An aspartate on a strand of the target, a NIL domain-containing protein from Bacteroidota, stands out at the binding site: it takes both a salt bridge and a backbone hydrogen bond from the starting nanobody. Nothing here is measured; all structures and effects on binding are a model's predictions.

Target sequence: MKLNLLSCDAQRPDRRAIANCIVAISSNISESLSNELTGILLEGDAVEIEIEDKDTASALRALRKLDIDYEIIE

Starting nanobody, numbered sequentially along the chain: QVQLQESGGGLVQPGGSLRLSCAASGSDSIIAKMGWYRQAPGKQRELVAAIGRNGITKYADSVKGRFTISRDNAKNTVYLQMNSLKPEDTAVYYCTARLKGRADLYWGQGTQVTVSS

Modelled complex:
Amino acid sequence: MKLNLLSCDAQRPDRRAIANCIVAISSNISESLSNELTGILLEGDAVEIEIEDKDTASALRALRKLDIDYEIIE
Amino acid sequence: QVQLQESGGGLVQPGGSLRLSCAASGSDSIIAKMGWYRQAPGKQRELVAAIGRNGITKYADSVKGRFTISRDNAKNTVYLQMNSLKPEDTAVYYCTARLKGRADLYWGQGTQVTVSS
Repeated sequence: MKLNLLSCDAQRPDRRAIANCIVAISSNISESLSNELTGILLEGDAVEIEIEDKDTASALRALRKLDIDYEIIE
Repeated sequence: QVQLQESGGGLVQPGGSLRLSCAASGSDSIIAKMGWYRQAPGKQRELVAAIGRNGITKYADSVKGRFTISRDNAKNTVYLQMNSLKPEDTAVYYCTARLKGRADLYWGQGTQVTVSS
């Protein structure tokens, strides 16, 4: 499943938690790349990630808990 | 659908100021991001400034320090304060909005800003 991460809408975004979440849910994203993607996302630009299909509901819940706005790309 | 109503454009001398406003209406959805683009004759449309619902801003390098974006979430309204205007700021300025959960931008009809002696 591909996701387009659009923004983090939290009043006080947690950069470390976001980066850890992206590493945890993504198929092939390093800590270094996740930190870079988190920075881009926090500036309000979209980033695309791929997540494994087996745990998609859990991954989407984790993103919503962090106030990350996303859209699903087929 | 979201409808965007711009106001505040006009003719101004170099060094002058203008304040653009844009009110969004017509949707139950949360507006996650609002912004301004501009297009001068013969040029590509470019981002001027954007602001998220949480107040995080982004500016084009050419306007940093001169332009300030702000928003009133309760009114779904975005503002662009433009100071120290230069002839190269002359363009049609378009208000934009992005809804929560959608990547597509909604666009206003544009307002003309002309900076000339």

That aspartate is Asp69, and its partners are Arg98 and Gly101 in the binder's CDR3. Arg98 also contacts target Leu6 and Ser7. In CDR1, Lys33 hydrogen-bonds to the backbone of target Gly44. In CDR2, Asn54 and Ile56 meet the target stretch from Cys8 to Pro13, while Lys58 pairs with target Asp45.

## Round 1: positions 32, 54 and 99

When alanine 32 to proline, asparagine 54 to methionine and leucine 99 to glutamate are applied, predicted binding weakens. No reliable pose emerges, and the starting design remains the parent sequence. Methionine cannot reproduce the hydrogen bonds from Asn54 to the target's Cys8 and Ala10 backbone, and glutamate may repel nearby target Asp69, but neither effect is isolated.

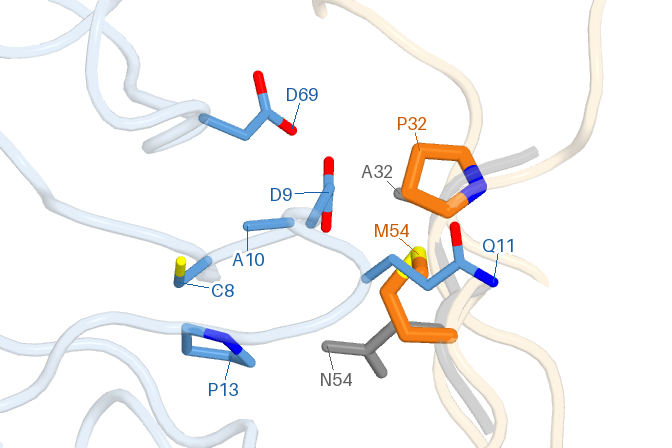
Asparagine 54 to methionine and alanine 32 to proline are overlaid on the parent pose, with old side chains gray, new ones orange and target residues, including Cys8, Ala10 and Asp69, blue. Dashes in these pictures mark polar contacts in a single prediction; the text counts only contacts that most of the models share.

## Round 2: position 32

In the alanine 32 to methionine variant, predicted recognition of the target is improved over the parent sequence. Alanine only grazes target Asp69, whereas methionine rests against target Asp9. The longer, flexible side chain probably fills space that alanine leaves open. Met32 is carried forward.

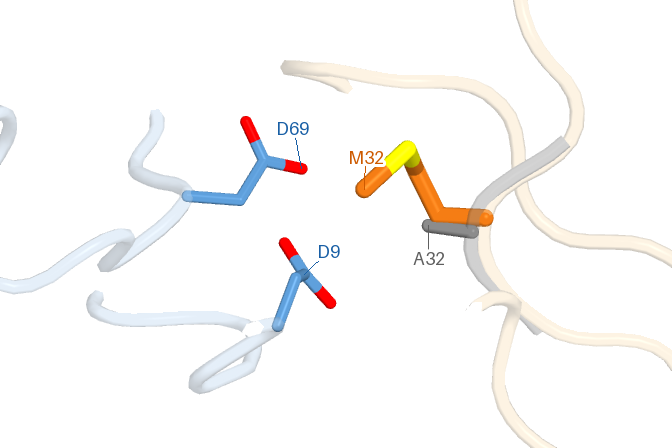
Alanine 32 to methionine is shown with target Asp9 and Asp69.

## Round 3: positions 54, 101 and 102

According to the prediction, the variant with asparagine 54 to histidine, glycine 101 to arginine and arginine 102 to phenylalanine binds far worse than the parent sequence. It cannot be placed reliably and is dropped. Histidine may fit the hydrogen bonds of Asn54 poorly, and a side chain at 101 may crowd the backbone's approach to target Asp69.

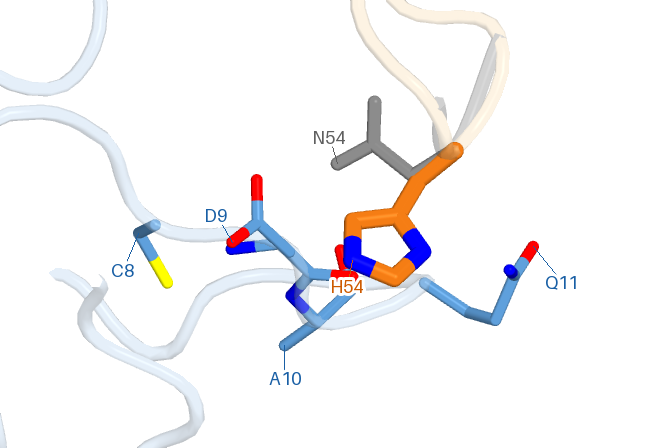
Asparagine 54 to histidine is overlaid on the parent pose beside target Cys8 through Gln11.

## Round 4: positions 102 and 103

Arginine 102 to tyrosine with alanine 103 to leucine yields a binder expected to grip the target far less firmly. In the parent sequence, which is retained, Arg102 brushes target Leu6 and Glu71, and the Ala103 backbone hydrogen-bonds to Glu71. The new residues might disturb that bond, but the pose is too uncertain to tell.

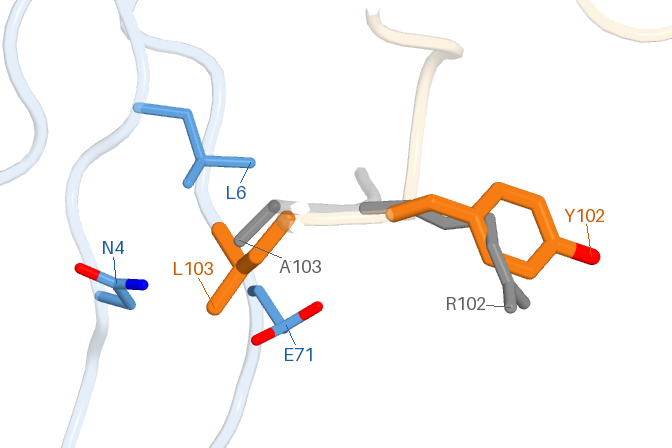
Alanine 103 to leucine and arginine 102 to tyrosine are overlaid on the parent pose near target Asn4, Leu6 and Glu71.

## Round 5: positions 100 and 103

If lysine 100 to arginine and alanine 103 to leucine are applied, computed binding goes down sharply. The variant has no dependable pose and is discarded. Lys100 only skims target Asp69, and arginine preserves its charge, so suspicion falls on Leu103, shared with the previous round though not tested alone.

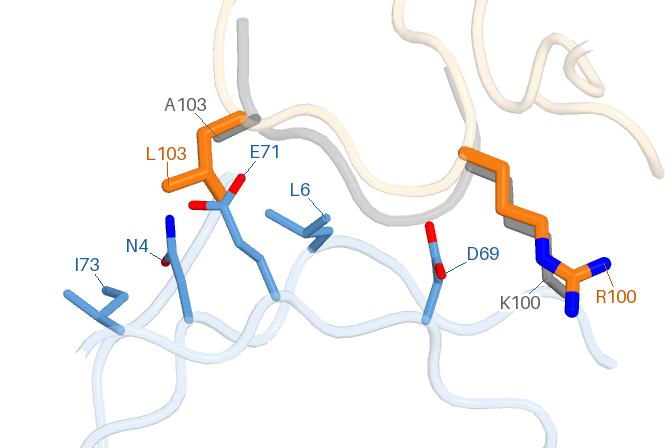
Alanine 103 to leucine and lysine 100 to arginine are overlaid on the parent pose near target Leu6, Asp69 and Glu71.

## Round 6: positions 52 and 100

When glycine 52 to leucine and lysine 100 to arginine are applied, contact with the target is predicted to strengthen greatly. Gly52 has no steady partner, whereas Leu52 lies against target Gly44, whose lack of a side chain allows close approach. Arg100 turns a glancing contact with target Asp69 into a close one.

Elsewhere, Met32 reaches target Asp69, and Lys33 and Arg53 gain salt bridges to target Asp45 and Asp9, respectively, although Asn54 stops packing against Asp9. This suggests that the whole interface seats better, but neither substitution can take sole credit. Both enter the parent sequence.

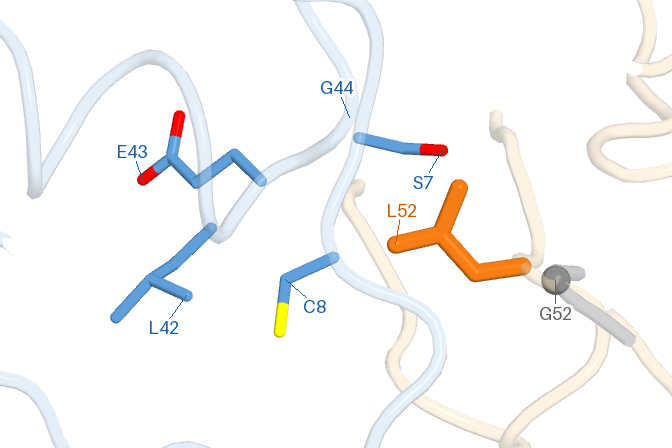
Glycine 52 to leucine is shown with target Ser7, Cys8 and Leu42 through Gly44.

## Round 7: positions 56 and 58

In the variant with isoleucine 56 to arginine and lysine 58 to arginine, modelled recognition is much poorer than in the parent sequence. Arg56 presses on target Pro13, which isoleucine only brushes. However, Lys58 bridges target Glu43 and Asp45, while Arg58 keeps only Asp45. Placement of charge seems to matter more than its amount, and neither substitution is kept.

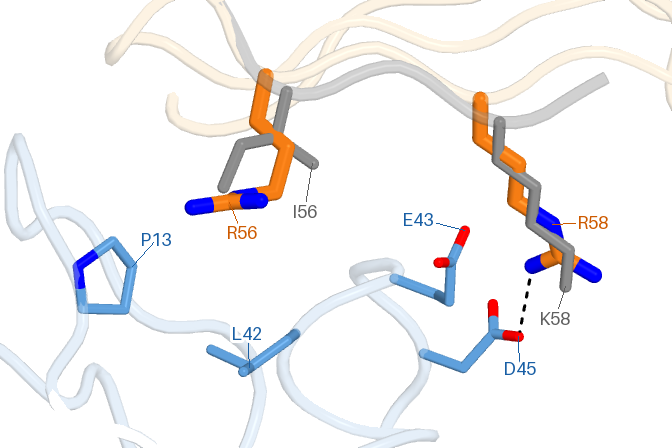
Lysine 58 to arginine and isoleucine 56 to arginine are shown with target Pro13, Leu42, Glu43 and Asp45.

## Round 8: positions 58, 98 and 101

According to the prediction, the variant with lysine 58 to alanine, arginine 98 to lysine and glycine 101 to tyrosine binds far worse. It lacks a credible pose and is set aside. Alanine cannot form the Lys58 salt bridges, and lysine lacks the broad guanidinium group that probably helps Arg98 engage target Leu6, Ser7 and Asp69 together. Tyr101 may also disturb the backbone bond to Asp69.

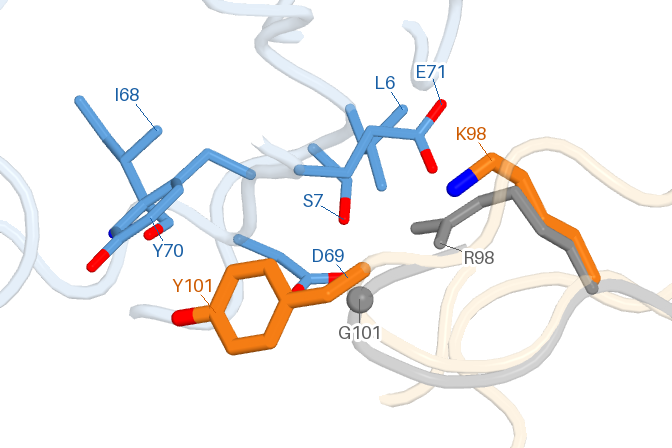
Arginine 98 to lysine and glycine 101 to tyrosine are overlaid on the parent pose near target Leu6, Ser7 and Asp69.

## Round 9: positions 102 and 103

Arginine 102 to tyrosine with alanine 103 to leucine, now on the updated parent sequence, yields a binder predicted to grip less firmly. Ala103 makes only light contacts in this parent, whereas Leu103 leans on target Leu6 and hydrogen-bonds through its backbone to target Glu71. Position 102 stays peripheral. These contacts do not explain the loss, and the pair is again dropped.

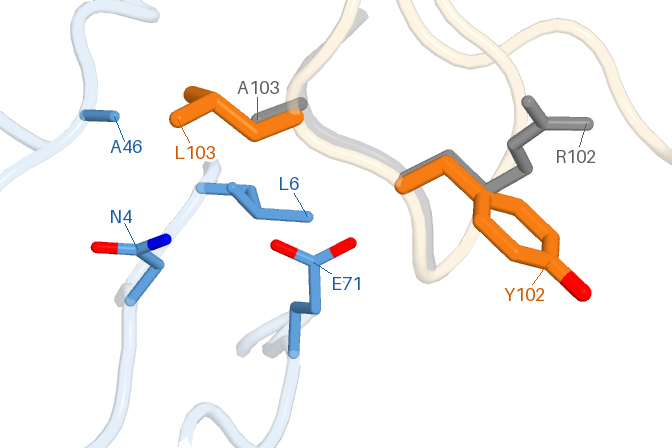
Alanine 103 to leucine and arginine 102 to tyrosine are shown with target Asn4, Leu6 and Glu71.

## Round 10: position 102

If arginine 102 to tyrosine is applied alone, predicted binding goes down. Both side chains merely graze target Leu6 and Glu71. Removing a positive charge near an acidic surface may cost longer-range attraction, which could also account for the previous round. The parent sequence stands.

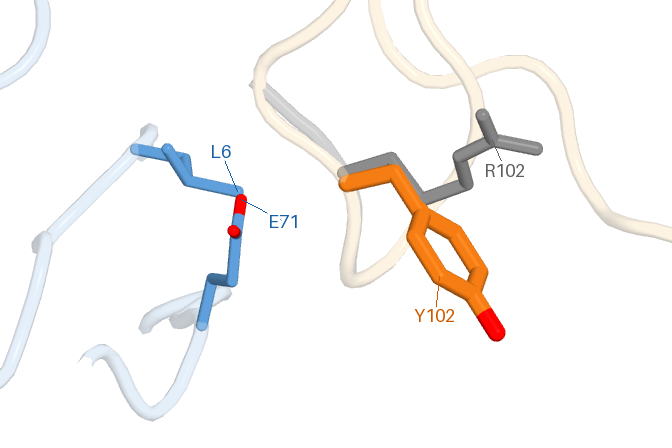
Arginine 102 to tyrosine is shown with target Leu6 and Glu71.

## Round 11: positions 32 and 102

When methionine 32 to histidine and arginine 102 to tyrosine are applied, binding is expected to weaken greatly. The variant has no trustworthy pose and is rejected. Since Tyr102 alone costs less, His32 probably adds to the damage: its rigid ring may not span target Asp9 and Asp69 as methionine does.

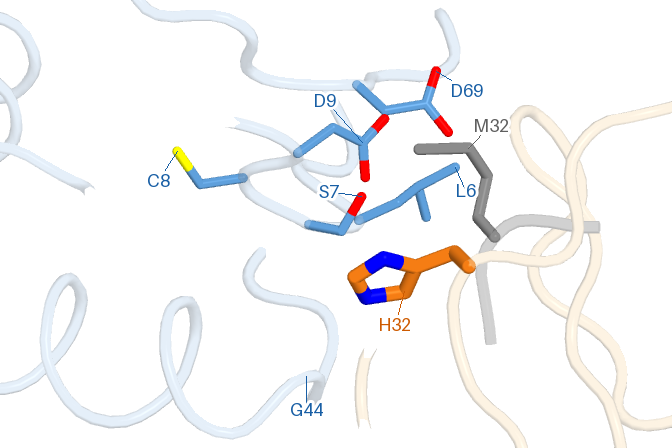
Methionine 32 to histidine is shown with target residues including Asp9 and Asp69.

## Round 12: position 56

In the isoleucine 56 to leucine variant, computed recognition is far poorer than in the parent sequence. Ile56 lightly touches target Pro13 and Leu42, whereas Leu56 settles against target Glu43. Leu52 and Asn54 gain packing with target Ser7 and Asp9, respectively, so added contact is no guarantee of improvement. A nonpolar group beside Glu43 may be unfavorable, but the cause is unclear. Ile56 stays.

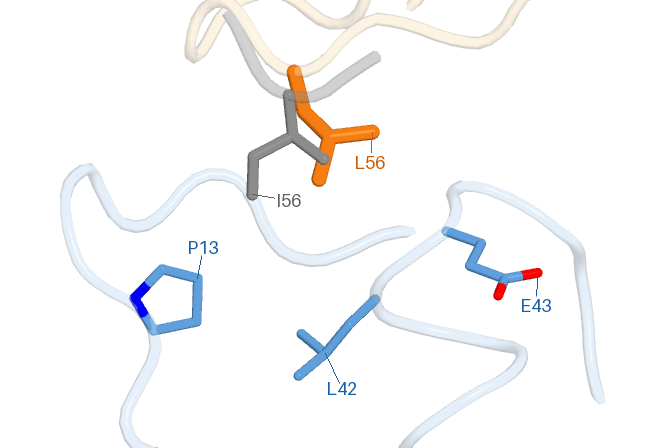
Isoleucine 56 to leucine is shown with target Pro13, Leu42 and Glu43.

## Round 13: positions 52, 54 and 102

According to the prediction, the variant with leucine 52 to methionine, asparagine 54 to serine and arginine 102 to glycine binds far worse. It finds no convincing pose and is not kept. Serine may be too short to bond with the target backbone at both Cys8 and Ala10, methionine may cover target Gly44 differently, and glycine could loosen CDR3.

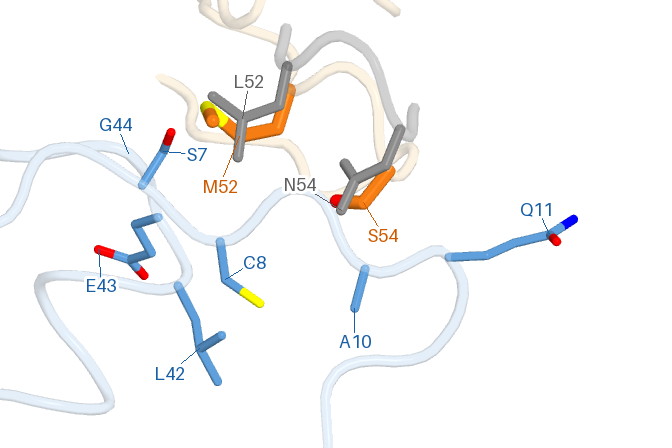
Leucine 52 to methionine and asparagine 54 to serine are shown with target Ser7, Cys8, Ala10 and Gly44.

## Round 14: positions 33 and 100

Lysine 33 to threonine with arginine 100 to tyrosine yields a binder modelled to grip much less firmly. Thr33 loses the lysine's bonds to target Gly44 and Asp45, and Lys58 loses target Glu43. Tyr100 stays against target Asp69 and adds a hydrogen bond to target Arg64, apparently too little to offset the missing salt bridges. The parent sequence is unchanged.

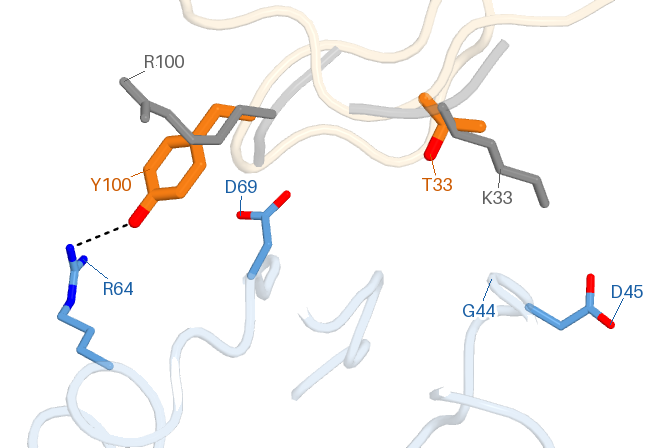
Arginine 100 to tyrosine and lysine 33 to threonine are shown with target Gly44, Asp45, Arg64 and Asp69.

## Round 15: positions 56, 102 and 104

If isoleucine 56 to threonine, arginine 102 to tyrosine and aspartate 104 to arginine are applied, predicted binding goes up, and all three are carried forward. Thr56 only skims target Leu42, Tyr102 remains marginal, and position 104 has no steady contact before or after. Leu52 and Asn54 gain the same packing as in round 12, so contacts alone do not explain the gain.

Because Tyr102 is unfavorable by itself, the benefit presumably involves Thr56, Arg104 or both. Reversing the charge at 104 could suit this acidic site from a distance.

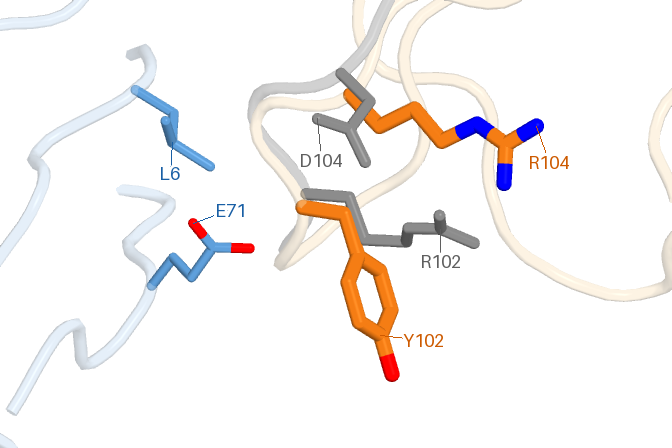
Arginine 102 to tyrosine and aspartate 104 to arginine are shown with target Leu6 and Glu71.

## Round 16: positions 52 and 100

When leucine 52 to valine and arginine 100 to glutamate are applied, predicted binding weakens sharply. The pose is unresolved, and neither substitution is kept. Valine may not reach target Ser7 and Gly44 as leucine does, and glutamate brings a like charge toward target Asp69, which Arg100 touches lightly in this parent.

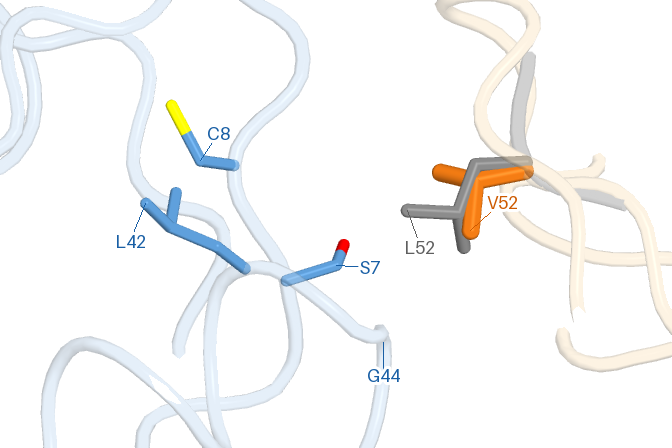
Leucine 52 to valine is overlaid on the parent pose near target Ser7, Cys8, Leu42 and Gly44.

## The resulting design

The best design comes from round 15 and carries Met32, Leu52, Thr56, Arg100, Tyr102 and Arg104. It is predicted to bind far better than the starting nanobody, with a confidently modelled interface.

Final sequence: QVQLQESGGGLVQPGGSLRLSCAASGSDSIIMKMGWYRQAPGKQRELVAAILRNGTTKYADSVKGRFTISRDNAKNTVYLQMNSLKPEDTAVYYCTARLRGYARLYWGQGTQVTVSS

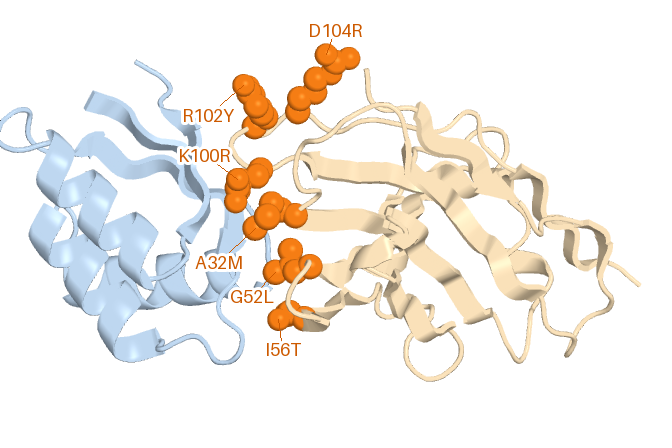
The final complex shows the target in pale blue and the binder in pale orange, with side chains that differ from the start as orange spheres.

The predictions favor a binder with precisely placed positive charges: Lys33 and Lys58 at target Asp45, Lys58 also at target Glu43, Arg53 at target Asp9, and Arg98 at target Asp69. They favor nonpolar side chains with enough reach to close gaps, namely methionine at 32 and probably leucine at 52, whose benefit is seen only together with Arg100. Hydrogen bonds complete the interface, from the Asn54 amide to the target backbone and from the Gly101 and Ala103 backbones to target Asp69 and Glu71.

The predictions disfavor leucine at 56 and tyrosine at 102 as single substitutions. Combined substitutions also argue, less directly, against replacing Asn54 or the salt-bridging residues, placing rings at 32, enlarging Gly101 or Ala103, and bringing acidic side chains near target Asp69.